# Antibody swaps against a Pokkaliibacter LPD29 domain-containing protein

Target, the LPD29 domain-containing protein from Pokkaliibacter: MNSLSPSTLSLMQNFHAEVRRLRDAAAYRHLHRSGSSDLYSSKLAAKNIRATLKHTFPAETFSVRMNGFIAITIRWESELSSNEVEACIAPFQMRAEQGNKSTPWQSVFGWVKTIALHREGCE

Starting antibody Fv, numbered sequentially along each chain: VH: QVQLVQSGAEVKKPGASVKVSCKGSGYPFYQYGFHWVRQAPGQRLEWIGEILNTDGAPKYNQKFKGRVTLTVDISASTAYMELSSLRSEDTAVYYCARIMINSPDNIWGQGTLVTVSS VL: DVVMTQSPLSLPVTPGEPASISCRSSQSLVDEFGDSDLNWYLQKPGQSPQLLIYGASKRASGVPDRFSGSGSGTDFTLKISRVEAEDVGVYYCMQLSQLPYTFGQGTKVEIK

Backbone model:
């Protein structure tokens, strides 16, 4: 068993403290917190993306669909831009530079690797 | 290689407590959690509870609430299940597991036999 | 609690023949995304449970094609198209739809 370096222990402690802060944060009472069985599940991320979009854009209607384990498709029909939607849900997206390691946000509220955004035209 | 290795078999008397350990290796331990499941001889598997390694927040099957305590030591990459006020019907193999919903991610420890003699 | 009921509880089989195991839940396991949160496990003698099927119908890594799962909602089936000697053991269904997670009684598969 290898002992952890002081800098690695500090990173782990900061990560743990931020997870606890987020889990208790009143600002996110509308979001579902992770459990052991849905940690790294696109289902948790999909639920929280729906809740985030409803909280941020209450006049809008969104379709949030899972596409496999780590991918989600979001559809809407209004003038709301893709950039606005992407900015709103950016914390849920696991980026390549993370090397498959979740952020504190993602550990609490879920993550996805792929988000497809589709603004539907009116028929 | 992901592994969950549990502590050895225990023999206890009624009224005692037992603490089973589960050491995880081969993965970023602090980013996951554990489930605890038991199996009495000849009986079905029974979920005891779960705990997150990220903040140590447990959830318990109400059947065991008040007698079971789940904890995590992140620095030792080890989870613990403590069951108190033991009865003969607590005789079982106790498993730790990493289980994800709608996912092939499913790793079980080897099991720990706990025997409670009357 | 969600009650999981398996049938049969004992299933003697001849090698090379098919086998079928039923699992019924007391309430629907379908989530808001259309998945049925049901796993199938095989527990071989003296071993920990091993995952065969997740999401009612999806094979876990390394599980042979002779294993298949079907069903949605409350009624689920595990099929083994041609039973082999290494398939003996106890098969369990497990629901992961709501806490507490619950298992079926088990189906003991053994060679005649």

Every structure and every effect on binding described here was computed, and none was measured in an experiment.

## Trial 1: heavy-chain D55K

The swap D55K reversed a charge in heavy-chain CDR-H2. The starting design had no reliable placement on the target, so the aspartate's partners were unknown. The variant was a poorer predicted binder and was dropped. It could not be placed reliably either, leaving no contacts to explain the result.

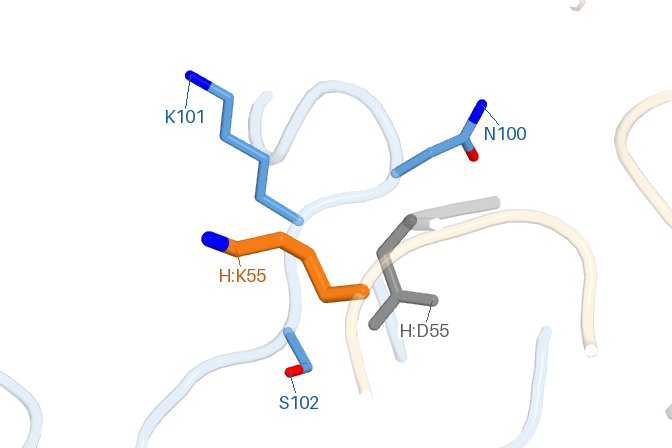
Heavy-chain D55K with the old binder overlaid on the new pose, showing the old side chain in gray, the new one in orange and target N100, K101 and S102 in blue. Each close-up shows one of several predicted models, with close polar atoms joined by dashes; the description keeps to bonds found in a majority of the models.

## Trial 2: light-chain E32K

In light-chain CDR-L1, E32K replaced a glutamate of unknown contacts with a positively charged lysine. This was predicted to impair binding, and the starting design remained the incumbent. With the pose still uncertain, no particular charge pairing could be blamed.

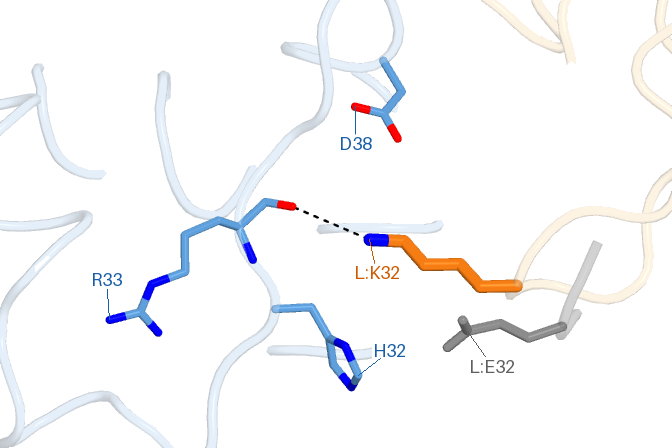
Light-chain E32K with target H32, R33 and D38, the old binder overlaid on the new pose.

## Trial 3: heavy-chain I99G

I99G removed a branched hydrophobic side chain, with no established partners, from heavy-chain CDR-H3. The modelled interface deteriorated, so isoleucine stayed. Glycine may have loosened the loop, but there was no dependable pose to check this against.

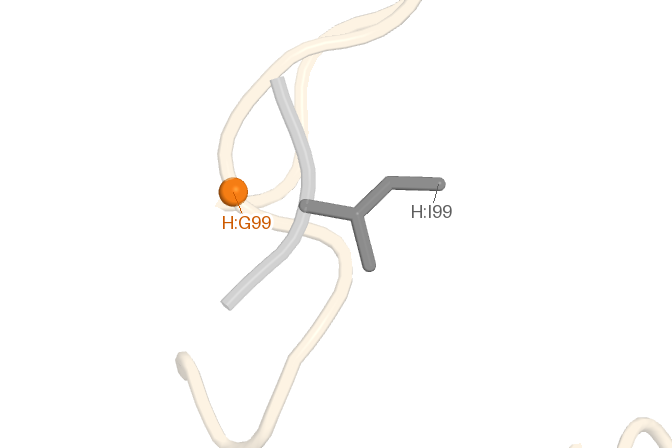
Heavy-chain I99G, the old binder overlaid on the new pose, with no target residue near enough to draw.

## Trial 4: heavy-chain I51H

Heavy-chain I51H put a polar ring in place of a CDR-H2 isoleucine whose contacts were unresolved. The swap was predicted to be deleterious and was discarded. The binding mode remained unclear, as did the cause.

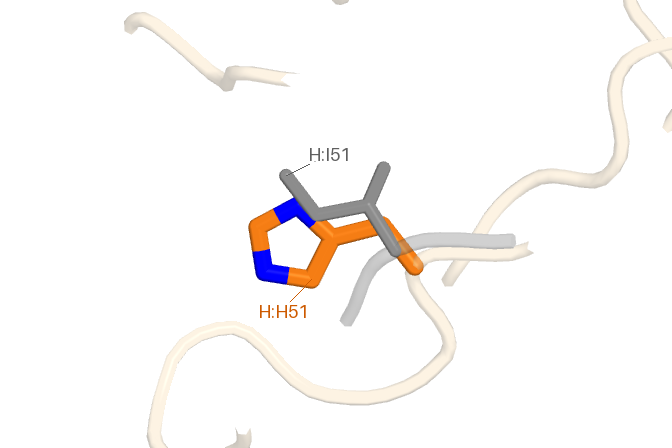
Heavy-chain I51H, the old binder superimposed on the new pose, with no target residue within drawing range.

## Trial 5: light-chain E32Q

E32Q returned to the light-chain CDR-L1 glutamate, its partners still unknown, and removed the charge while keeping roughly the shape. By the model, the variant was less likely to bind, and it was set aside. Neither lysine nor glutamine had matched glutamate, which hinted at a preference for the acid, though neither gave a trustworthy pose.

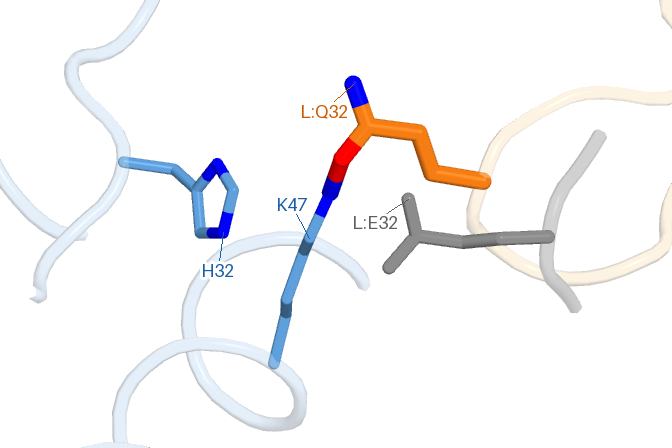
Light-chain E32Q with target H32 and K47, the old binder overlaid on the new pose.

## Trial 6: heavy-chain F34Y

F34Y added a hydroxyl to a heavy-chain CDR-H1 phenylalanine that had no assignable target contacts. The result was a poorer predicted binder, and the incumbent stood. No reliable pose emerged, so a poor fit for the larger, more polar ring was only a conjecture.

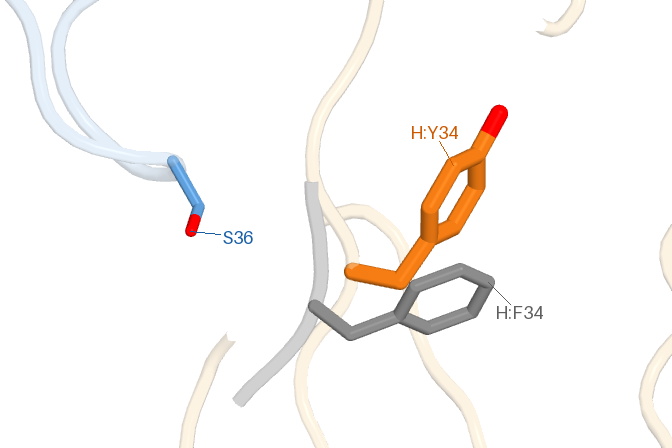
Heavy-chain F34Y with target S36.

## Trial 7: heavy-chain L52D

In heavy-chain CDR-H2, L52D exchanged a leucine of undetermined contacts for a short acidic side chain. The swap was predicted to impair binding, and leucine was retained. Burying a charge is generally costly, but the complex was too uncertain to show whether that applied here.

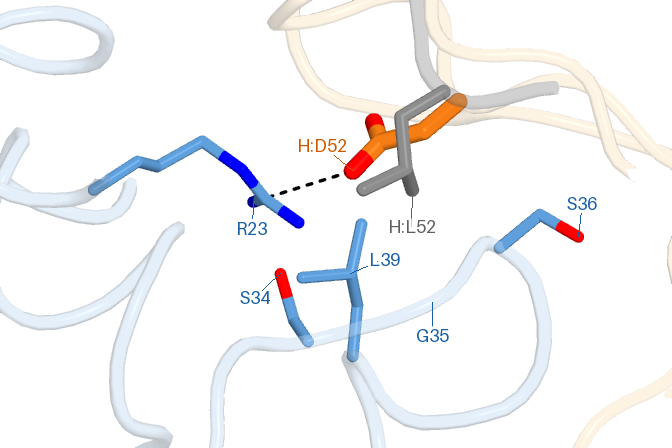
Heavy-chain L52D with target R23, S34, G35, S36 and L39.

## Trial 8: heavy-chain G33M

G33M introduced a long side chain at a heavy-chain CDR-H1 glycine with no known partners. The modelled interface deteriorated, and the swap was dropped. The loop may have needed glycine's small size or backbone freedom, although the variant gave no firm pose to support either idea.

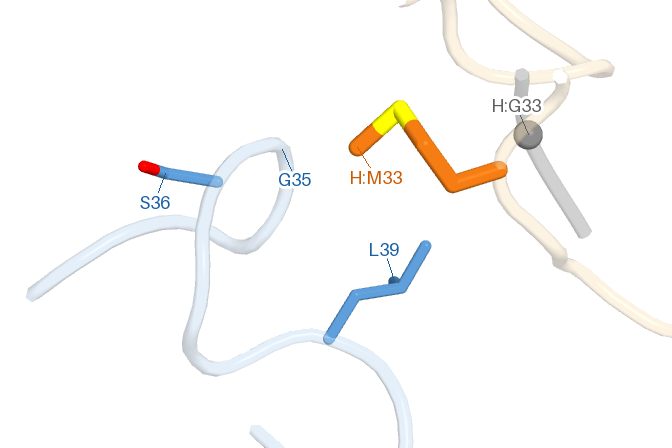
Heavy-chain G33M with target G35, S36 and L39.

## Trial 9: heavy-chain F34L

F34L replaced the heavy-chain CDR-H1 phenylalanine, still without assignable contacts, with a smaller aliphatic residue. The variant was a far better predicted binder and became the incumbent.

The antibody now had a well-defined pose, in which the backbone of heavy-chain L34 hydrogen-bonded to target S36. A backbone bond does not require leucine, and this side chain usually points into the antibody's core, so the benefit was probably indirect. Leucine may have let the loop settle in a way that the bulkier phenylalanine and tyrosine did not.

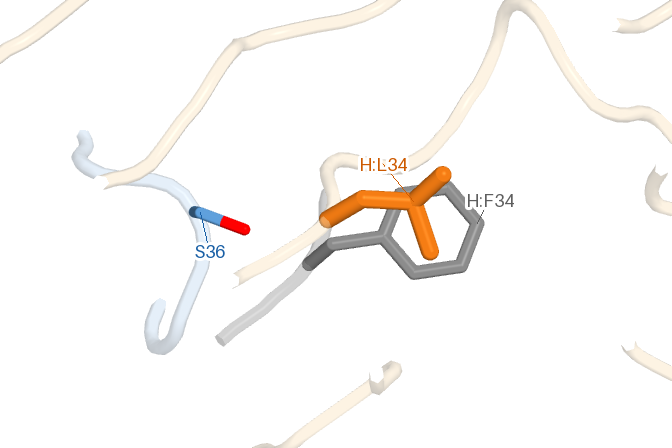
Heavy-chain F34L with target S36.

## Trial 10: heavy-chain M100S

Heavy-chain M100, in CDR-H3, lay against target S37 and Y40, and M100S made it small and polar. The modelled interface improved greatly, and the swap was carried forward alongside F34L.

Serine kept contact with target Y40 and hydrogen-bonded to its backbone. Elsewhere, heavy-chain Q31 gained a hydrogen bond to target S102, heavy-chain Y32 met target L39, and the heavy-chain I101 backbone bonded to target S41. Backbone bonds from heavy-chain D55 to target H16 and from heavy-chain I99 to target S37 disappeared, as did a salt bridge between light-chain D35 and target K43. A short hydroxyl side chain seemed to let CDR-H3 sit closer to the target loop, outweighing those losses.

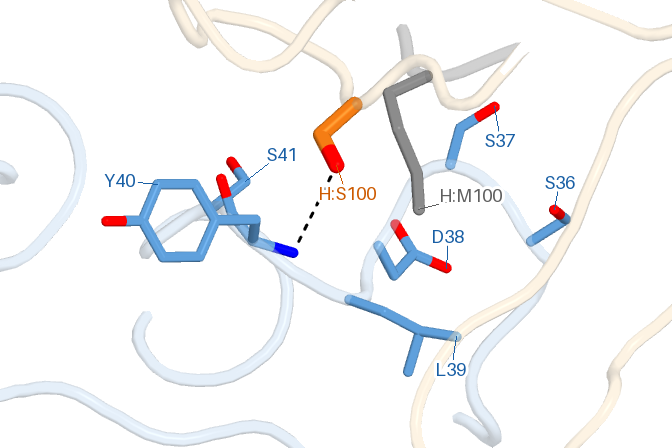
Heavy-chain M100S with the target stretch from S36 to S41.

## Trial 11: heavy-chain S100I

S100I placed a branched hydrophobic residue at the same heavy-chain position, where serine touched target Y40 and bonded to its backbone. This was predicted to be strongly deleterious, so serine stayed.

Isoleucine rested against target S37 instead. Heavy-chain S103 and D105 also lost their hold on target Y40, and heavy-chain Y32 left target L39. New packing on target D38 and K43 did not compensate. The added bulk and missing hydroxyl probably shifted CDR-H3 away from target Y40.

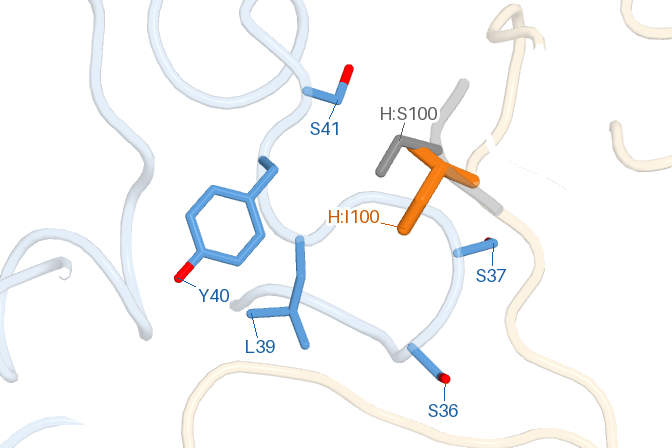
Heavy-chain S100I with target S36, S37, L39, Y40 and S41.

## Trial 12: heavy-chain S103G

Heavy-chain S103, another CDR-H3 serine, also hydrogen-bonded to the backbone of target Y40, and S103G removed its side chain. By the model, the variant was much less likely to bind, and it was rejected.

Glycine only grazed target F69. Hydrogen bonds were also lost from heavy-chain S100 to target Y40, heavy-chain Q31 to target S102, and light-chain Y101 to target S37. Although heavy-chain G33 and R98 picked up contacts with target Y40, the two serines appeared to form a network that these could not replace.

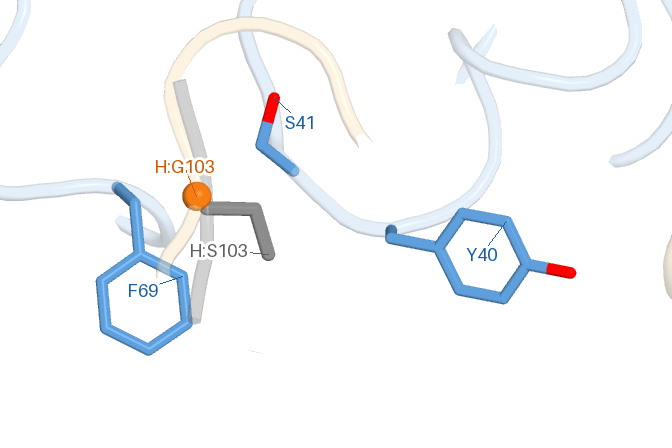
Heavy-chain S103G with target Y40, S41 and F69.

## Trial 13: heavy-chain S100H

S100H substituted an imidazole ring for the heavy-chain hydroxyl that bonded to the backbone of target Y40. The variant was a poorer predicted binder, leaving the incumbent unchanged.

Histidine spread across target S37, D38, L39 and Y40 but did not make the hydrogen bond. With methionine, isoleucine and histidine all trailing serine, a compact, well-placed polar group seemed to matter more here than broad contact.

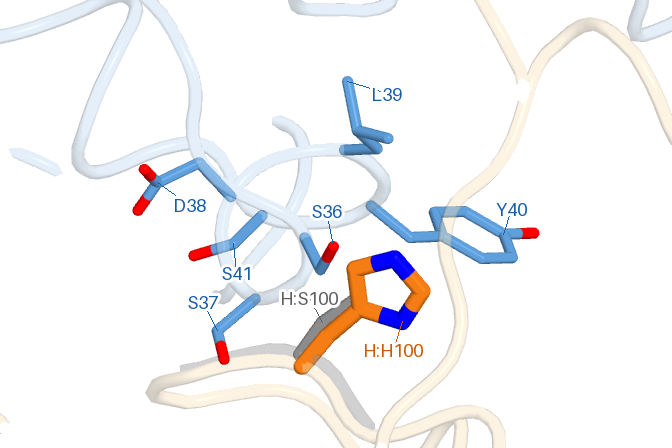
Heavy-chain S100H with the target stretch from S36 to S41.

## Trial 14: heavy-chain T54Y

T54Y enlarged a heavy-chain CDR-H2 threonine that touched F15 and V19 on a target helix and bonded through its backbone to target H16. The swap was predicted to impair binding and was not kept.

Tyrosine preserved those contacts, added packing against target H16 and S107, and hydrogen-bonded to target S34 and the S107 backbone. Heavy-chain R98 and I99 gained contacts too. However, the bonds from heavy-chain S100 to target Y40 and heavy-chain Q31 to target S102 broke, and heavy-chain D55 left target V19. Accommodating the ring may have displaced more valuable interactions.

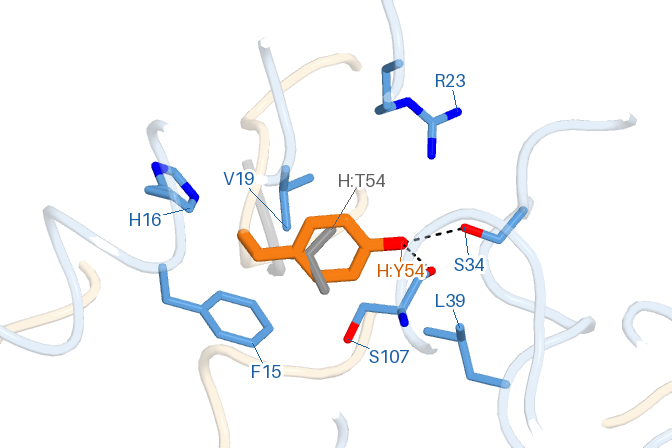
Heavy-chain T54Y with target F15, H16, V19, R23, S34, L39 and S107.

## Trial 15: heavy-chain Q31H

Heavy-chain Q31, in CDR-H1, lay against target F15 and K101 and hydrogen-bonded to both the backbone and side chain of target S102. Q31H exchanged its amide for a ring. The swap was predicted to be beneficial, and this design became the incumbent.

Histidine kept all of those interactions, while nearby heavy-chain P28 gained packing against target N100 and K101. The stiffer side chain may have supplied the same polar chemistry while seating CDR-H1 more snugly.

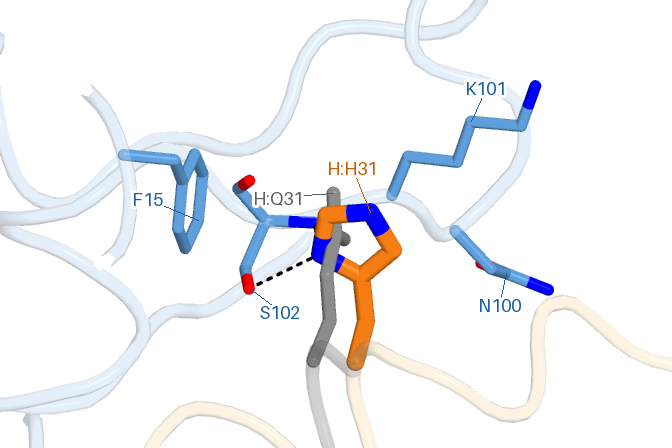
Heavy-chain Q31H with target F15, N100, K101 and S102.

## Trial 16: light-chain F33E

F33E put an acid in place of a light-chain CDR-L1 phenylalanine nestled against target K43, A46, K47, R50 and M66. The modelled interface deteriorated, and phenylalanine was retained.

Glutamate formed a salt bridge with target R50 but kept packing only against K43. Heavy-chain Y32 gained a bond to the target N100 backbone, while heavy-chain D55 lost touch with target V19. Despite its positive charges, this patch apparently preferred a ring that covered its alanine, methionine and long aliphatic stems.

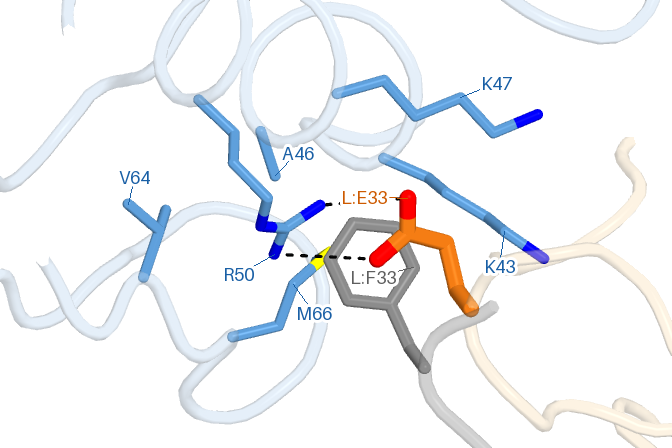
Light-chain F33E with target K43, A46, K47, R50, V64 and M66.

## Trial 17: heavy-chain N102Y

Heavy-chain N102, in CDR-H3, made only glancing contact with target S41, M66 and F69, and N102Y gave it a large aromatic side chain. The variant was a far poorer predicted binder and was discarded.

The antibody could no longer be placed with confidence, so no new contacts could be read. The ring may have crowded the interface or distorted the loop between heavy-chain S100 and S103.

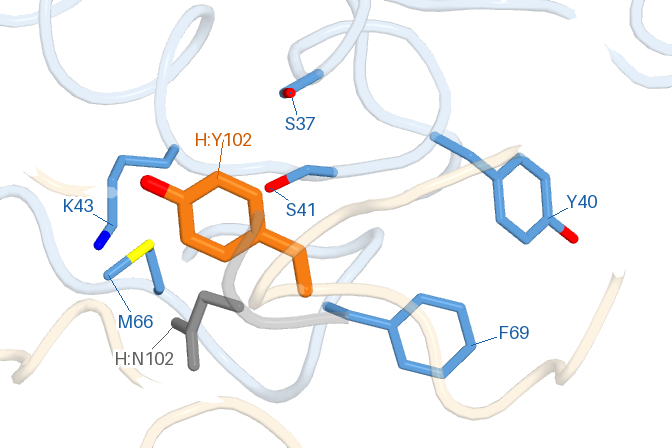
Heavy-chain N102Y overlaid on the earlier design's pose, with target S37, Y40, S41, K43, M66 and F69.

## The resulting design and what the predictions favored

The best design combined heavy-chain Q31H, F34L and M100S. It had a confidently modelled interface and was a far better predicted binder than the start.

Final sequence: VH: QVQLVQSGAEVKKPGASVKVSCKGSGYPFYHYGLHWVRQAPGQRLEWIGEILNTDGAPKYNQKFKGRVTLTVDISASTAYMELSSLRSEDTAVYYCARISINSPDNIWGQGTLVTVSS VL: DVVMTQSPLSLPVTPGEPASISCRSSQSLVDEFGDSDLNWYLQKPGQSPQLLIYGASKRASGVPDRFSGSGSGTDFTLKISRVEAEDVGVYYCMQLSQLPYTFGQGTKVEIK

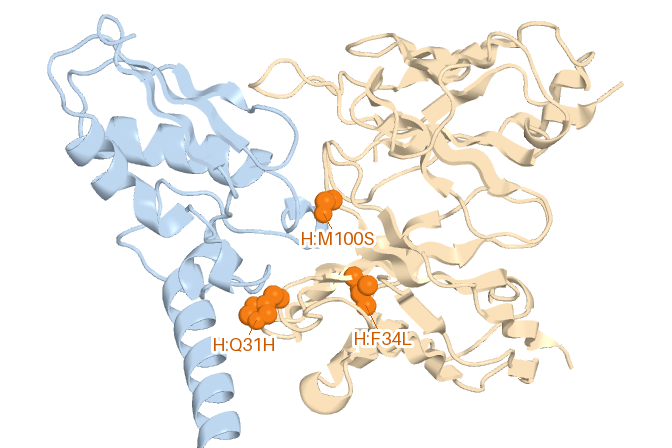
The whole final complex, with the target in pale blue, the binder in pale orange and the side chains that differ from the start as orange spheres.

The modelled interface centered on target S36 to S41. There the predictions favored small hydroxyl side chains at heavy-chain 100 and 103, both bonded to the backbone of target Y40, and leucine over an aromatic residue at heavy-chain 34. Heavy-chain H35, E50 and I101 and light-chain Y101, none of them varied, added hydrogen bonds to this stretch, while heavy-chain Y32 and L52 supplied packing.

On one flank, the predictions favored histidine at heavy-chain 31, able both to lie against target F15 and K101 and to bond to S102. On the other, they favored an aromatic ring at light-chain 33, with the acidic light-chain D31 and D37 providing salt bridges to target K43.

The predictions argued against extra bulk at heavy-chain 54, 100 and 102, against glycine at heavy-chain 103, and against trading the light-chain F33 ring for a charge. Above all, they favored keeping the serine bonds to the target Y40 backbone, since added contacts never made up for losing them.